# Antibody substitutions at the surface of a fibronectin type III domain

The target was a fibronectin type III domain-containing protein from the Terrabacteria group, possibly a single domain of it. The site combined strand residues with loops rich in alanine, proline and aspartate.

Target sequence: MTCRTTSSKRLKKLYSKNRAKLQADSKTESSRKLLPEAPQNLSFTATTDSVTVDWTAVDGATSYKVYRGADKVFYKEVTDPTCVLTDIAPDTPLTVNVTAVNEAGESPMSEIVTHTTAE

The binder was an antibody Fv, with its heavy (HC) and light (LC) chains each numbered sequentially.

Starting design: VH: EVQLLESGGGLVQPGGSLRLSCAASGFTSEFDILTWVRQAPGKGLEWVSSIYVILGRTYYADSVKGRFTISRDNSKNTLYLQMNSLRAEDTAVYYCAKDSYYDGSNRALSLWGRGTLVTVSS VL: DIQMTQSPSSLSASVGDRVTITCRASQSVRKYLNWYQQKPGKAPKLLIYAADKLQSGVPSRFSGSGSGTDFTLTISSLQPEDFATYYCQQSYLRPFTFGQGTKLEIK

Folding the sequences together gives this model.
């Protein structure tokens, strides 16, 4: 562990060292201590009756949970960073929320407002 | 529990204008689709206009396009229908209604106001 | 525009009868078909949405069926409070058109 030359750099190095130790302890205890980060970079494409939501894969995630609509009802659990939501009327908005899951639990939700295309 | 109450109806001459209001008592969501439906005396129901609040989009029946304007005041939880260049065939009870679309699979008018009568007569 | 045609336009029935009302769309509306009940001087009330799903608070004697172009509303045992006008509505493509209505009268 290299030391920093200023108190600000020294604090950043010490903080970084402590974070690495916390991550190692979390891995030793089966990741229960460190929840996954929420998915980022949500985007969508659409047809007249479906939307496909994509996001950046989350390091350490074993799966992702997808929640449908404004009431955030569980829709599907997937292993790839993409999900197709079907049975949507044309030209209709749909709110989608996504979480990442690992052995420690479930991340906060990331939300995107999607919409289907017109006929 | 949300209730809808229309106001602003009345008697107006052809070519005149009216502004209808629909007040919501209680919570409404930015995901709601708000709609005006009208019914001429002794006749069926006709969709007039909808506003998709989350999308900022408005839609009109061809019979009213260019004459009517739907809008919403977010701060007052109130839906409006500005009606210009009124014609005798616009005579109807005007209902405001709420469209459900929480999961994208239904677009039904689950909640209706009592209606307000607009009479266009010389 | 999608035209919605109801049949019959009017109907007389007795309490306890099984009643069916049909609705035909001029083109497929898939399952985006809703049924409303309207009593004189009152606003319409949603009964059925998505062709066959019962709205909360609506009695189970009401049911809907169909998809595509042909839809049916059924009242399994008519009650005194069911005498009203019934409307179908497609909510697939704008404009969201209504059928002309079916008036259900006491016999």
């Amino acid at each position: 562990m290299t030391c920093r030359t200023t108190s600000s750099k020294r604090l950043k190095k010490l903080y970084s060292k402590n974070r690495a130790k916390l991550q190692a302890d979390s891995k030793t205890e089966s990741s229960r201590k460190l929840l996954p980060e929420a998915p980022q970079n949500l985007s969508f494409t659409a047809t007249t009756d479906s939307v496909t939501v994509d996001w950046t894969a989350v390091d350490g995630a074993t799966s992702y949970k997808v929640y449908r609509g404004a009431d955030k009802v569980f829709y599907k659990e997937v292993t790839d960073p993409t999900c197709v939501l079907t049975d949507i009327a044309p030209d209709t908005p749909l709110t989608v929320n996504v979480t990442a899951v690992n052995e420690a639990g479930e991340s906060p939700m990331s939300e995107i407002v999607t919409h289907t295309t017109a006929e | 529990e949300v209730q809808l109450l229309e106001s602003g109806g009345g008697l107006v001459q052809p070519g005149g204008s009216l502004r209808l209001s629909c007040a919501a008592s209680g919570f409404t969501s930015e995901f709601d689709i708000l709609t005006w439906v009208r019914q001429a005396p002794g006749k069926g129901l006709e969709w007039v206009s909808s506003i998709y609040v989350i999308l900022g989009r408005t839609y009109y029946a061809d019979s009213v396009k260019g004459r009517f304007t739907i809008s919403r005041d977010n701060s007052k939880n109130t839906l409006y229908l500005q009606m210009n260049s009124l014609r005798a065939e616009d005579t109807a009870v005007y209902y405001c209604a709420k469209d459900s679309y929480y999961d994208g699979s239904n677009r039904a008018l689950s909640l209706w106001g009592r209606g307000t009568l607009v009479t266009v007569s010389s | 525009d999608i035209q919605m045609t109801q049949s019959p336009s009017s109907l007389s029935a007795s309490v306890g009868d099984r009643v069916t009302i049909t609705c035909r769309a001029s083109q497929s509306v898939r399952k985006y078909l809703n049924w409303y009940q309207q009593k004189p001087g009152k606003a319409p009330k949603l009964l059925i949405y998505a062709a066959d799903k019962l709205q909360s608070g609506v009695p189970s004697r009401f049911s809907g069926s169909g998809s595509g172009t042909d839809f049916t509303l059924t009242i399994s045992s008519l009650q005194p409070e069911d005498f009203a006008t019934y409307y179908c509505q497609q909510s697939y493509l704008r404009p969201f058109t209504f059928g002309q209505g079916t008036k259900l009268e006491i016999k």

All structures and binding changes described here were computed, not observed in experiments.

## CDR-H2 and the light-chain loops

The mutant HC Leu55Ile + Tyr59Arg ranked about level with the starting design. Position 55 exchanged contact with target Pro93 for target His115, and a salt bridge from Arg59 replaced the tyrosine's hydrogen bond to target Asp91. The pair was not carried forward.

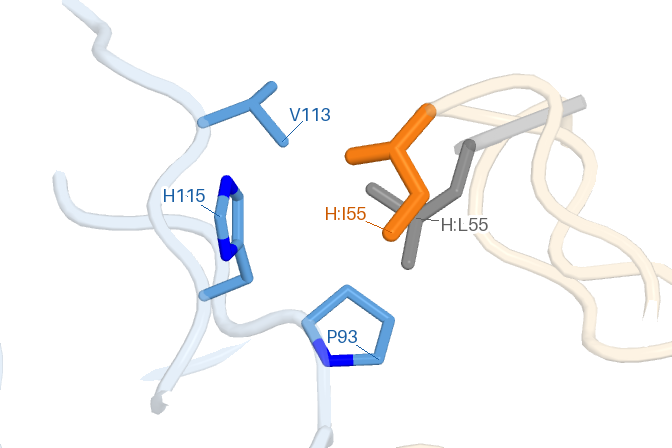
HC Leu55Ile near target Pro93, Val113 and His115, with the old side chain gray, the new one orange and target residues blue. Each close-up shows one of several predicted models, with close polar atoms joined by dashes; the text goes by what most predictions agree on, which may be fewer bonds.

LC Tyr32Phe left predicted binding essentially unchanged and was not kept. The ring still rested against target Ala89 but lost its hydrogen bond to that residue's backbone, while LC Tyr92 gained one to target Glu119. The hydroxyl appeared dispensable.

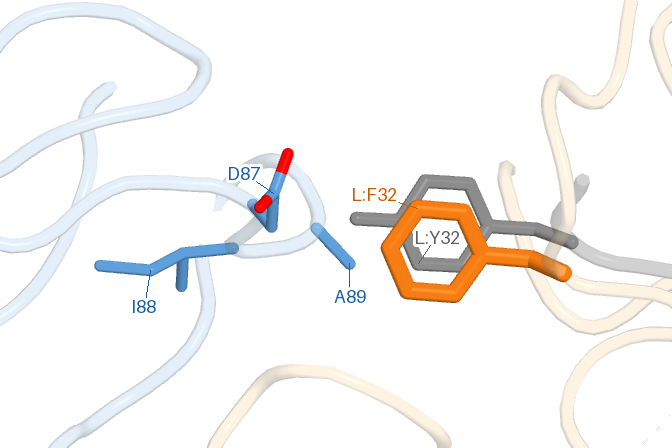
LC Tyr32Phe beside target Asp87, Ile88 and Ala89.

With LC Arg94Phe, predicted binding was stronger, and this mutant became the running best. The arginine had formed a salt bridge with target Asp91, which the phenylalanine only grazed. HC Tyr52 now lay against Asp91 and hydrogen-bonded to its backbone, HC Arg57 bonded to target His115, and HC Tyr102 lost contact with target Ala70. Since HC Arg57 already paired with Asp91, the LC arginine may have been redundant, and its removal may have let CDR-H2 settle closer.

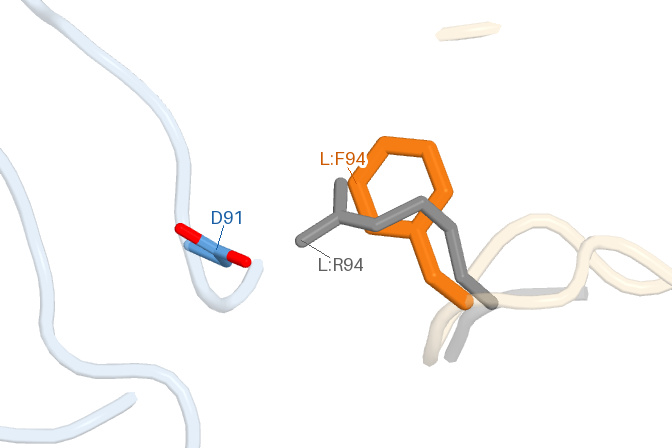
LC Arg94Phe next to target Asp91.

LC Leu93Tyr ranked alongside the running best and was set aside. Tyrosine preserved the contact with target Pro90 and reached target Glu119 with a hydrogen bond. HC Arg107 gained a bond to the backbone of target Asp91 but left target Ala89. The bond to Glu119, at the target's C-terminus, may have been too exposed to add much.

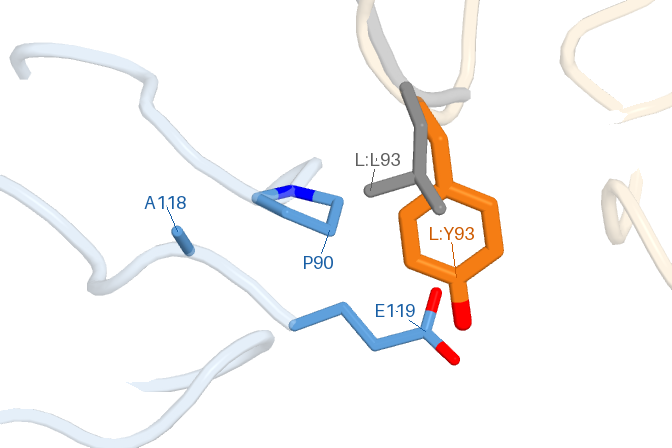
LC Leu93Tyr with target Pro90, Ala118 and Glu119.

## CDR-H1, CDR-H3 and neighboring loops

HC Glu30Arg + Leu55Ile was predicted to bind more tightly and became the running best, retaining LC Phe94. Glu30 had made no lasting contact, whereas Arg30 formed a salt bridge with target Glu111. Ile55 touched only target Pro93, where leucine had also reached Val113 and His115. HC Tyr102 returned to target Ala70, and HC Arg57 lost its bond to His115. Reversing the charge near an acidic residue was a plausible explanation, although neither substitution was tested alone.

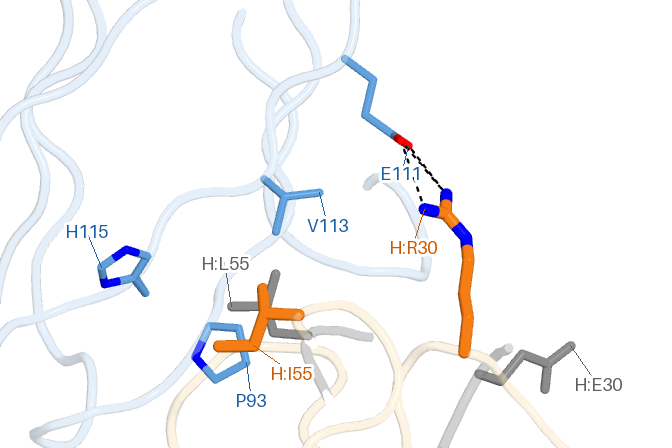
HC Glu30Arg + Leu55Ile with target Pro93, Glu111, Val113 and His115.

HC Asp99Ala + LC Tyr32Phe ranked far lower. Neither residue at HC 99 made persistent contact with the target, and LC Phe32 still met target Ala89, so the contacts did not explain the drop. Because Tyr32Phe alone had been neutral in the starting design, Asp99Ala was the likelier cause, perhaps by removing support for the CDR-H3 conformation.

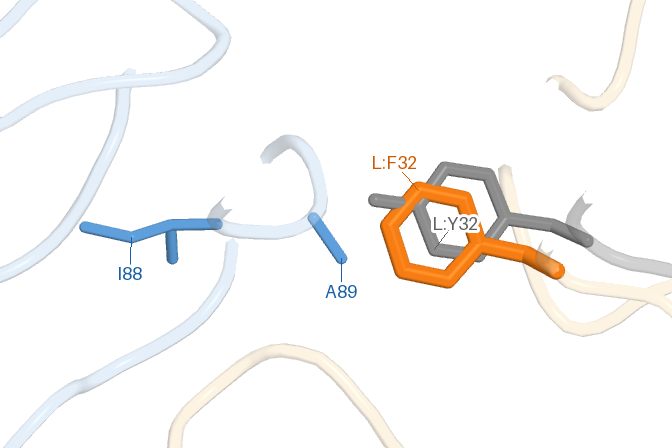
LC Tyr32Phe beside target Ile88 and Ala89.

HC Tyr52Asn + Arg107Asn was expected to be a much weaker binder. Tyr52 had covered target Asp91 and Pro93 and bonded to the Asp91 backbone, but asparagine scarcely reached either. Asn107 kept a hydrogen bond to target Thr92 and lost the one to the target Pro90 backbone. The pose shifted: HC Ile55 and Tyr101 left Pro93, while HC Asp103 and LC Tyr32 gained contacts with target Arg68 and Ile88, respectively. Either shortened side chain could have contributed.

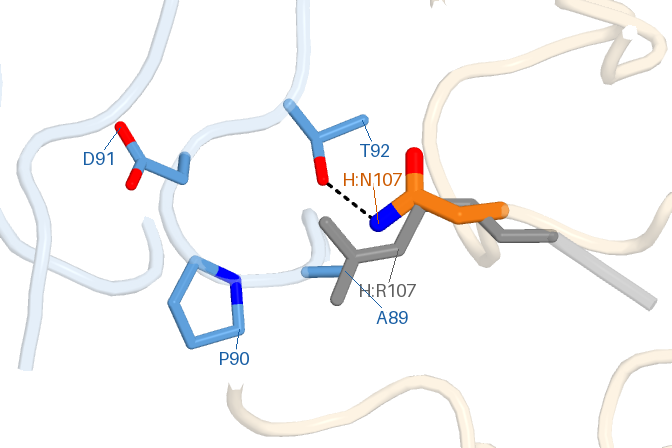
HC Arg107Asn with target Ala89, Pro90, Asp91 and Thr92.

Predicted binding was weaker for HC Arg30Asn + Asp103Gln. Asn30 lost the salt bridge to target Glu111. Gln103 retained the backbone bond to target Arg68, made further contact with it and hydrogen-bonded to target Asp71, and LC Tyr92 bonded to target Glu119. These additions did not compensate, which was consistent with a useful charge at HC 30, though the loss of Asp103 could also have mattered.

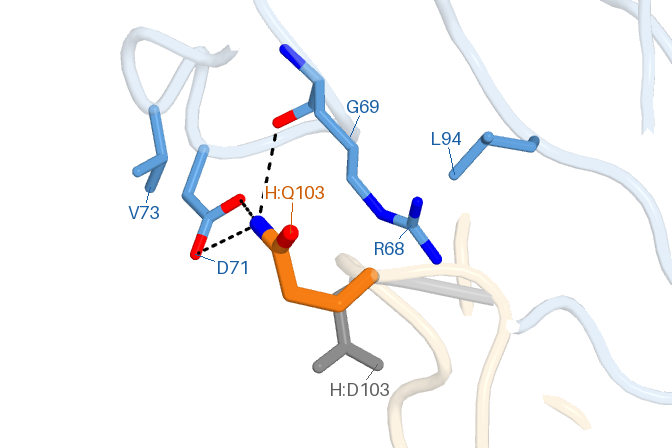
HC Asp103Gln with target Arg68, Gly69 and Asp71.

## Around target Asp91 and Pro93

HC Tyr59Glu + LC Phe94Met ranked far worse than the running best. Tyr59 had hydrogen-bonded to target Asp91, whereas glutamate brought a negative charge close to it. LC Met94 lacked even the phenylalanine's marginal contact, and HC Ile55 came off target Pro93. Repulsion was a likely contributor, as arginine at HC 59 had been tolerated, but the substitutions were not separated.

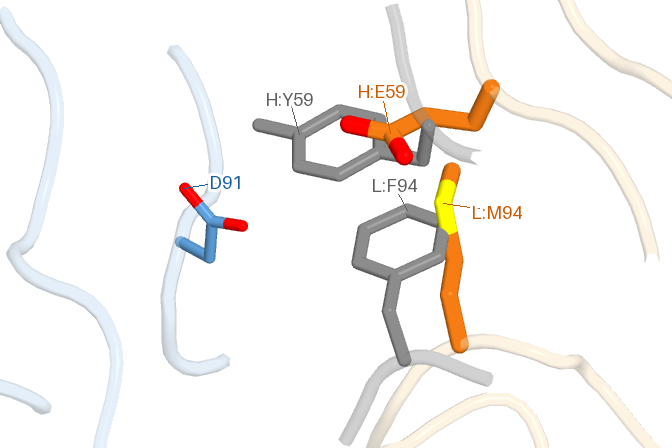
HC Tyr59Glu + LC Phe94Met around target Asp91.

HC Tyr52Pro was predicted to bind far more weakly. Proline retained none of the tyrosine's interactions with target Asp91 and Pro93. The binder shifted, losing the HC Tyr102 contact with target Ala70 and the HC Gly104 backbone bond to target Ala89, despite new contacts from HC Arg107 and LC Tyr92. This single substitution suggested that Tyr52 anchored the pose, although proline might also have distorted CDR-H2.

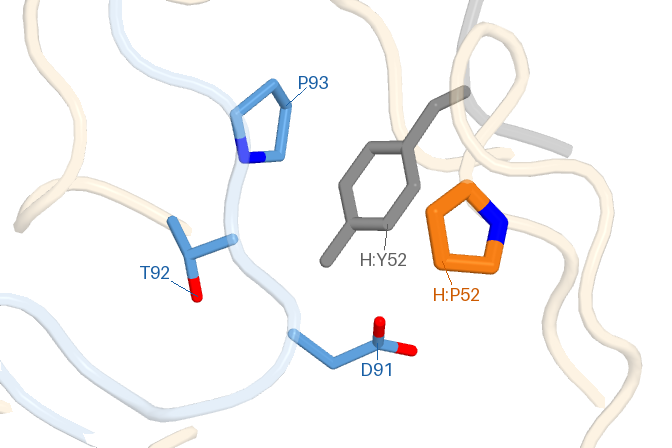
HC Tyr52Pro facing target Asp91, Thr92 and Pro93.

For HC Ile55Val, the ranking was about the same, and isoleucine stayed. Valine still lay against target Pro93, and HC Arg57 gained contact with target His115. A smaller aliphatic side chain apparently sufficed.

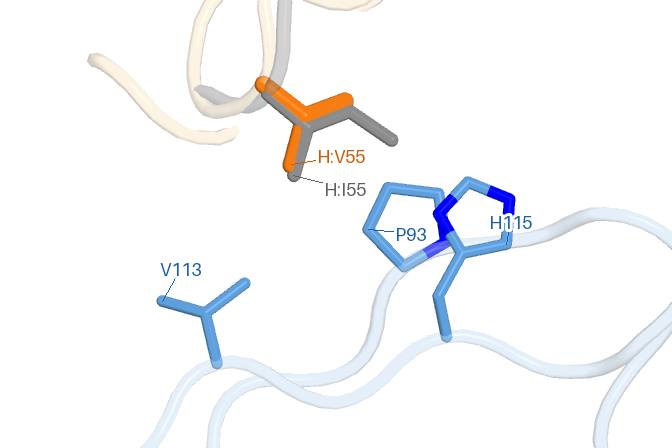
HC Ile55Val near target Pro93, Val113 and His115.

## CDR-L3 at target Pro90 and Glu119

LC Tyr92Phe was expected to bind about as well as the running best and was not adopted. Both rings sat against target Pro90, suggesting that the nonpolar face mattered more than the hydroxyl.

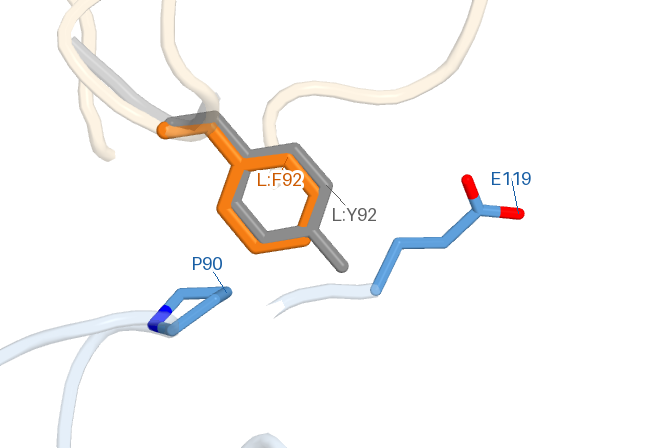
LC Tyr92Phe with target Pro90 and Glu119.

Predicted binding held steady with LC Leu93Arg, so leucine was retained. Arginine traded the leucine's packing against target Pro90 and Glu119 for a salt bridge to Glu119. As with tyrosine here, a polar interaction with the terminus brought no evident benefit.

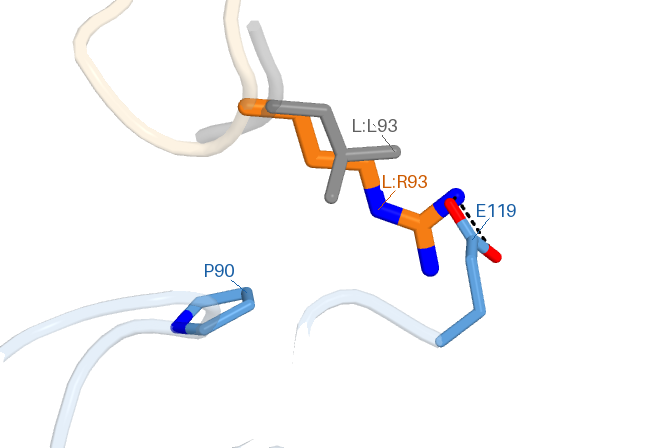
LC Leu93Arg with target Pro90 and Glu119.

## CDR-H3 along the target backbone

HC Tyr52Thr + Tyr102Glu ranked much lower. Thr52 had no stable contact with the target. Glu102 preserved the backbone-to-backbone hydrogen bond with target Ala70 but lost the ring's packing against it. The result fitted the other losses of Tyr52, although an acid near target Asp71 might also have been unfavorable.

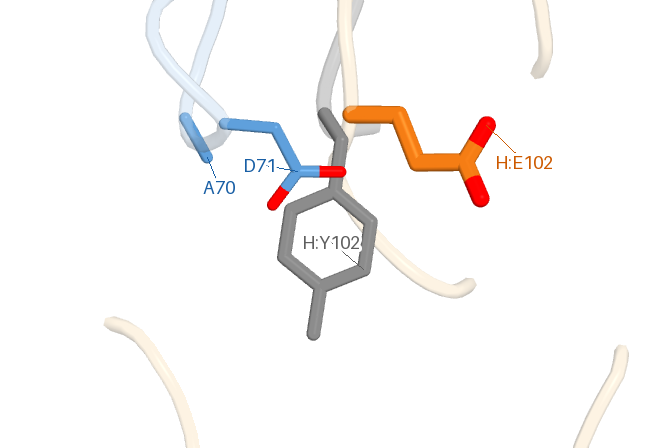
HC Tyr102Glu beside target Ala70 and Asp71.

With HC Asp103Gln + LC Leu93His, predicted binding was much weaker. His93 maintained the leucine's contacts with target Pro90 and Glu119, but Gln103 lost the backbone bond to target Arg68 and only brushed target Asp71. The pose moved, breaking the backbone bonds from HC Tyr102 to target Ala70 and from HC Gly104 to target Ala89. Disruption of CDR-H3 probably accounted for the decline, but Gln103 had kept its Arg68 bond in the earlier pairing, so it could not be assigned sole responsibility.

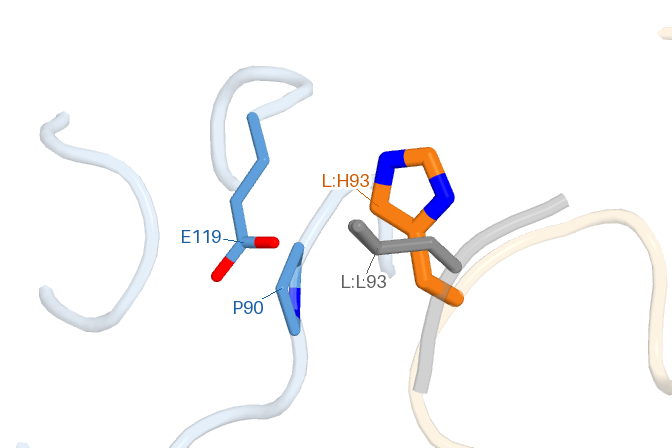
LC Leu93His with target Pro90 and Glu119.

HC Tyr52Phe + Gly104Ile was expected to be a weaker binder. Phe52 stayed against target Pro93 but lost target Asp91. Ile104 forfeited the backbone bond to target Ala89 and lightly touched target Arg68. The bonds from HC Tyr102, Asp103 and Arg107 to target Ala70, Arg68 and Pro90 also disappeared, while LC Tyr92 gained contact with Ala89. A branched side chain may not have fitted where glycine allowed close approach, though the missing Tyr52 hydroxyl could have contributed.

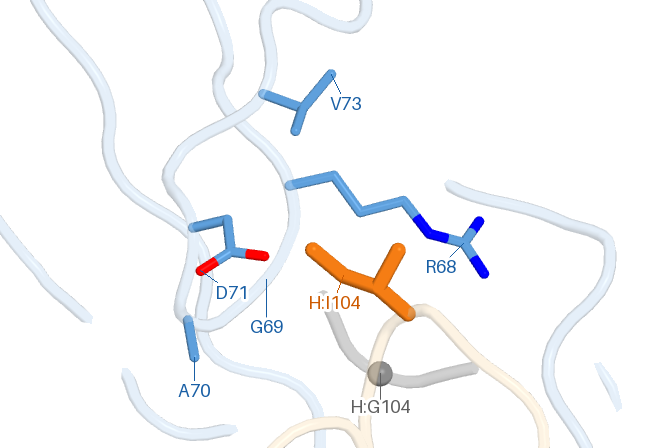
HC Gly104Ile near target Arg68, Ala70 and Asp71, with the old binder overlaid on the new pose.

## The resulting interface

The best design overall carried HC Glu30Arg + Leu55Ile + LC Arg94Phe. It ranked far higher than the starting design, and its interface was predicted with moderate confidence.

Final design: VH: EVQLLESGGGLVQPGGSLRLSCAASGFTSRFDILTWVRQAPGKGLEWVSSIYVIIGRTYYADSVKGRFTISRDNSKNTLYLQMNSLRAEDTAVYYCAKDSYYDGSNRALSLWGRGTLVTVSS VL: DIQMTQSPSSLSASVGDRVTITCRASQSVRKYLNWYQQKPGKAPKLLIYAADKLQSGVPSRFSGSGSGTDFTLTISSLQPEDFATYYCQQSYLFPFTFGQGTKLEIK

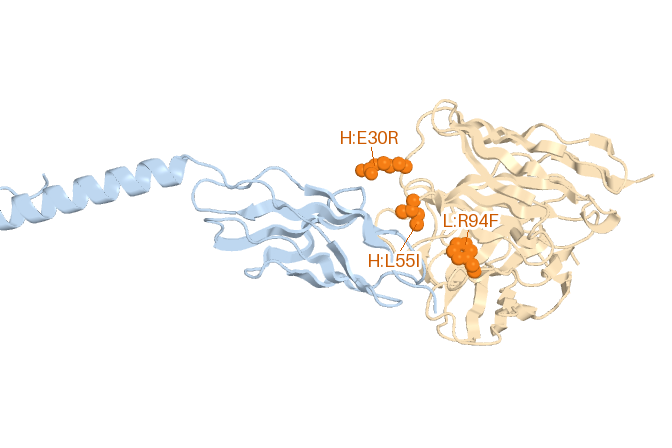
The final complex, with the target pale blue, the binder pale orange and side chains differing from the start shown as orange spheres.

## What the predictions favored

The interface centered on the target loop from Ala89 into Pro93. The predictions favored tyrosine at HC 52, offering a ring to Pro93 and a hydrogen bond to the Asp91 backbone. Target Asp91 suited a positive charge at HC 57 and a hydrogen-bond donor at HC 59, while phenylalanine was preferred to arginine at LC 94. Arginine at HC 30 appeared to complement target Glu111.

In CDR-H3, the favored design retained Tyr102, Asp103 and Gly104 for backbone bonds to target Ala70, Arg68 and Ala89, Arg107 for target Pro90 and Thr92, and Asp99 despite its lack of direct contact. This evidence came largely from paired substitutions. There was more latitude at HC 55 (aliphatic), LC 32 and 92 (either tyrosine or phenylalanine) and LC 93 (leucine, tyrosine or arginine).

The predictions argued against losing the ring at HC 52, placing an acid beside target Asp91, adding bulk at HC 104 or otherwise disturbing the backbone pairing of CDR-H3.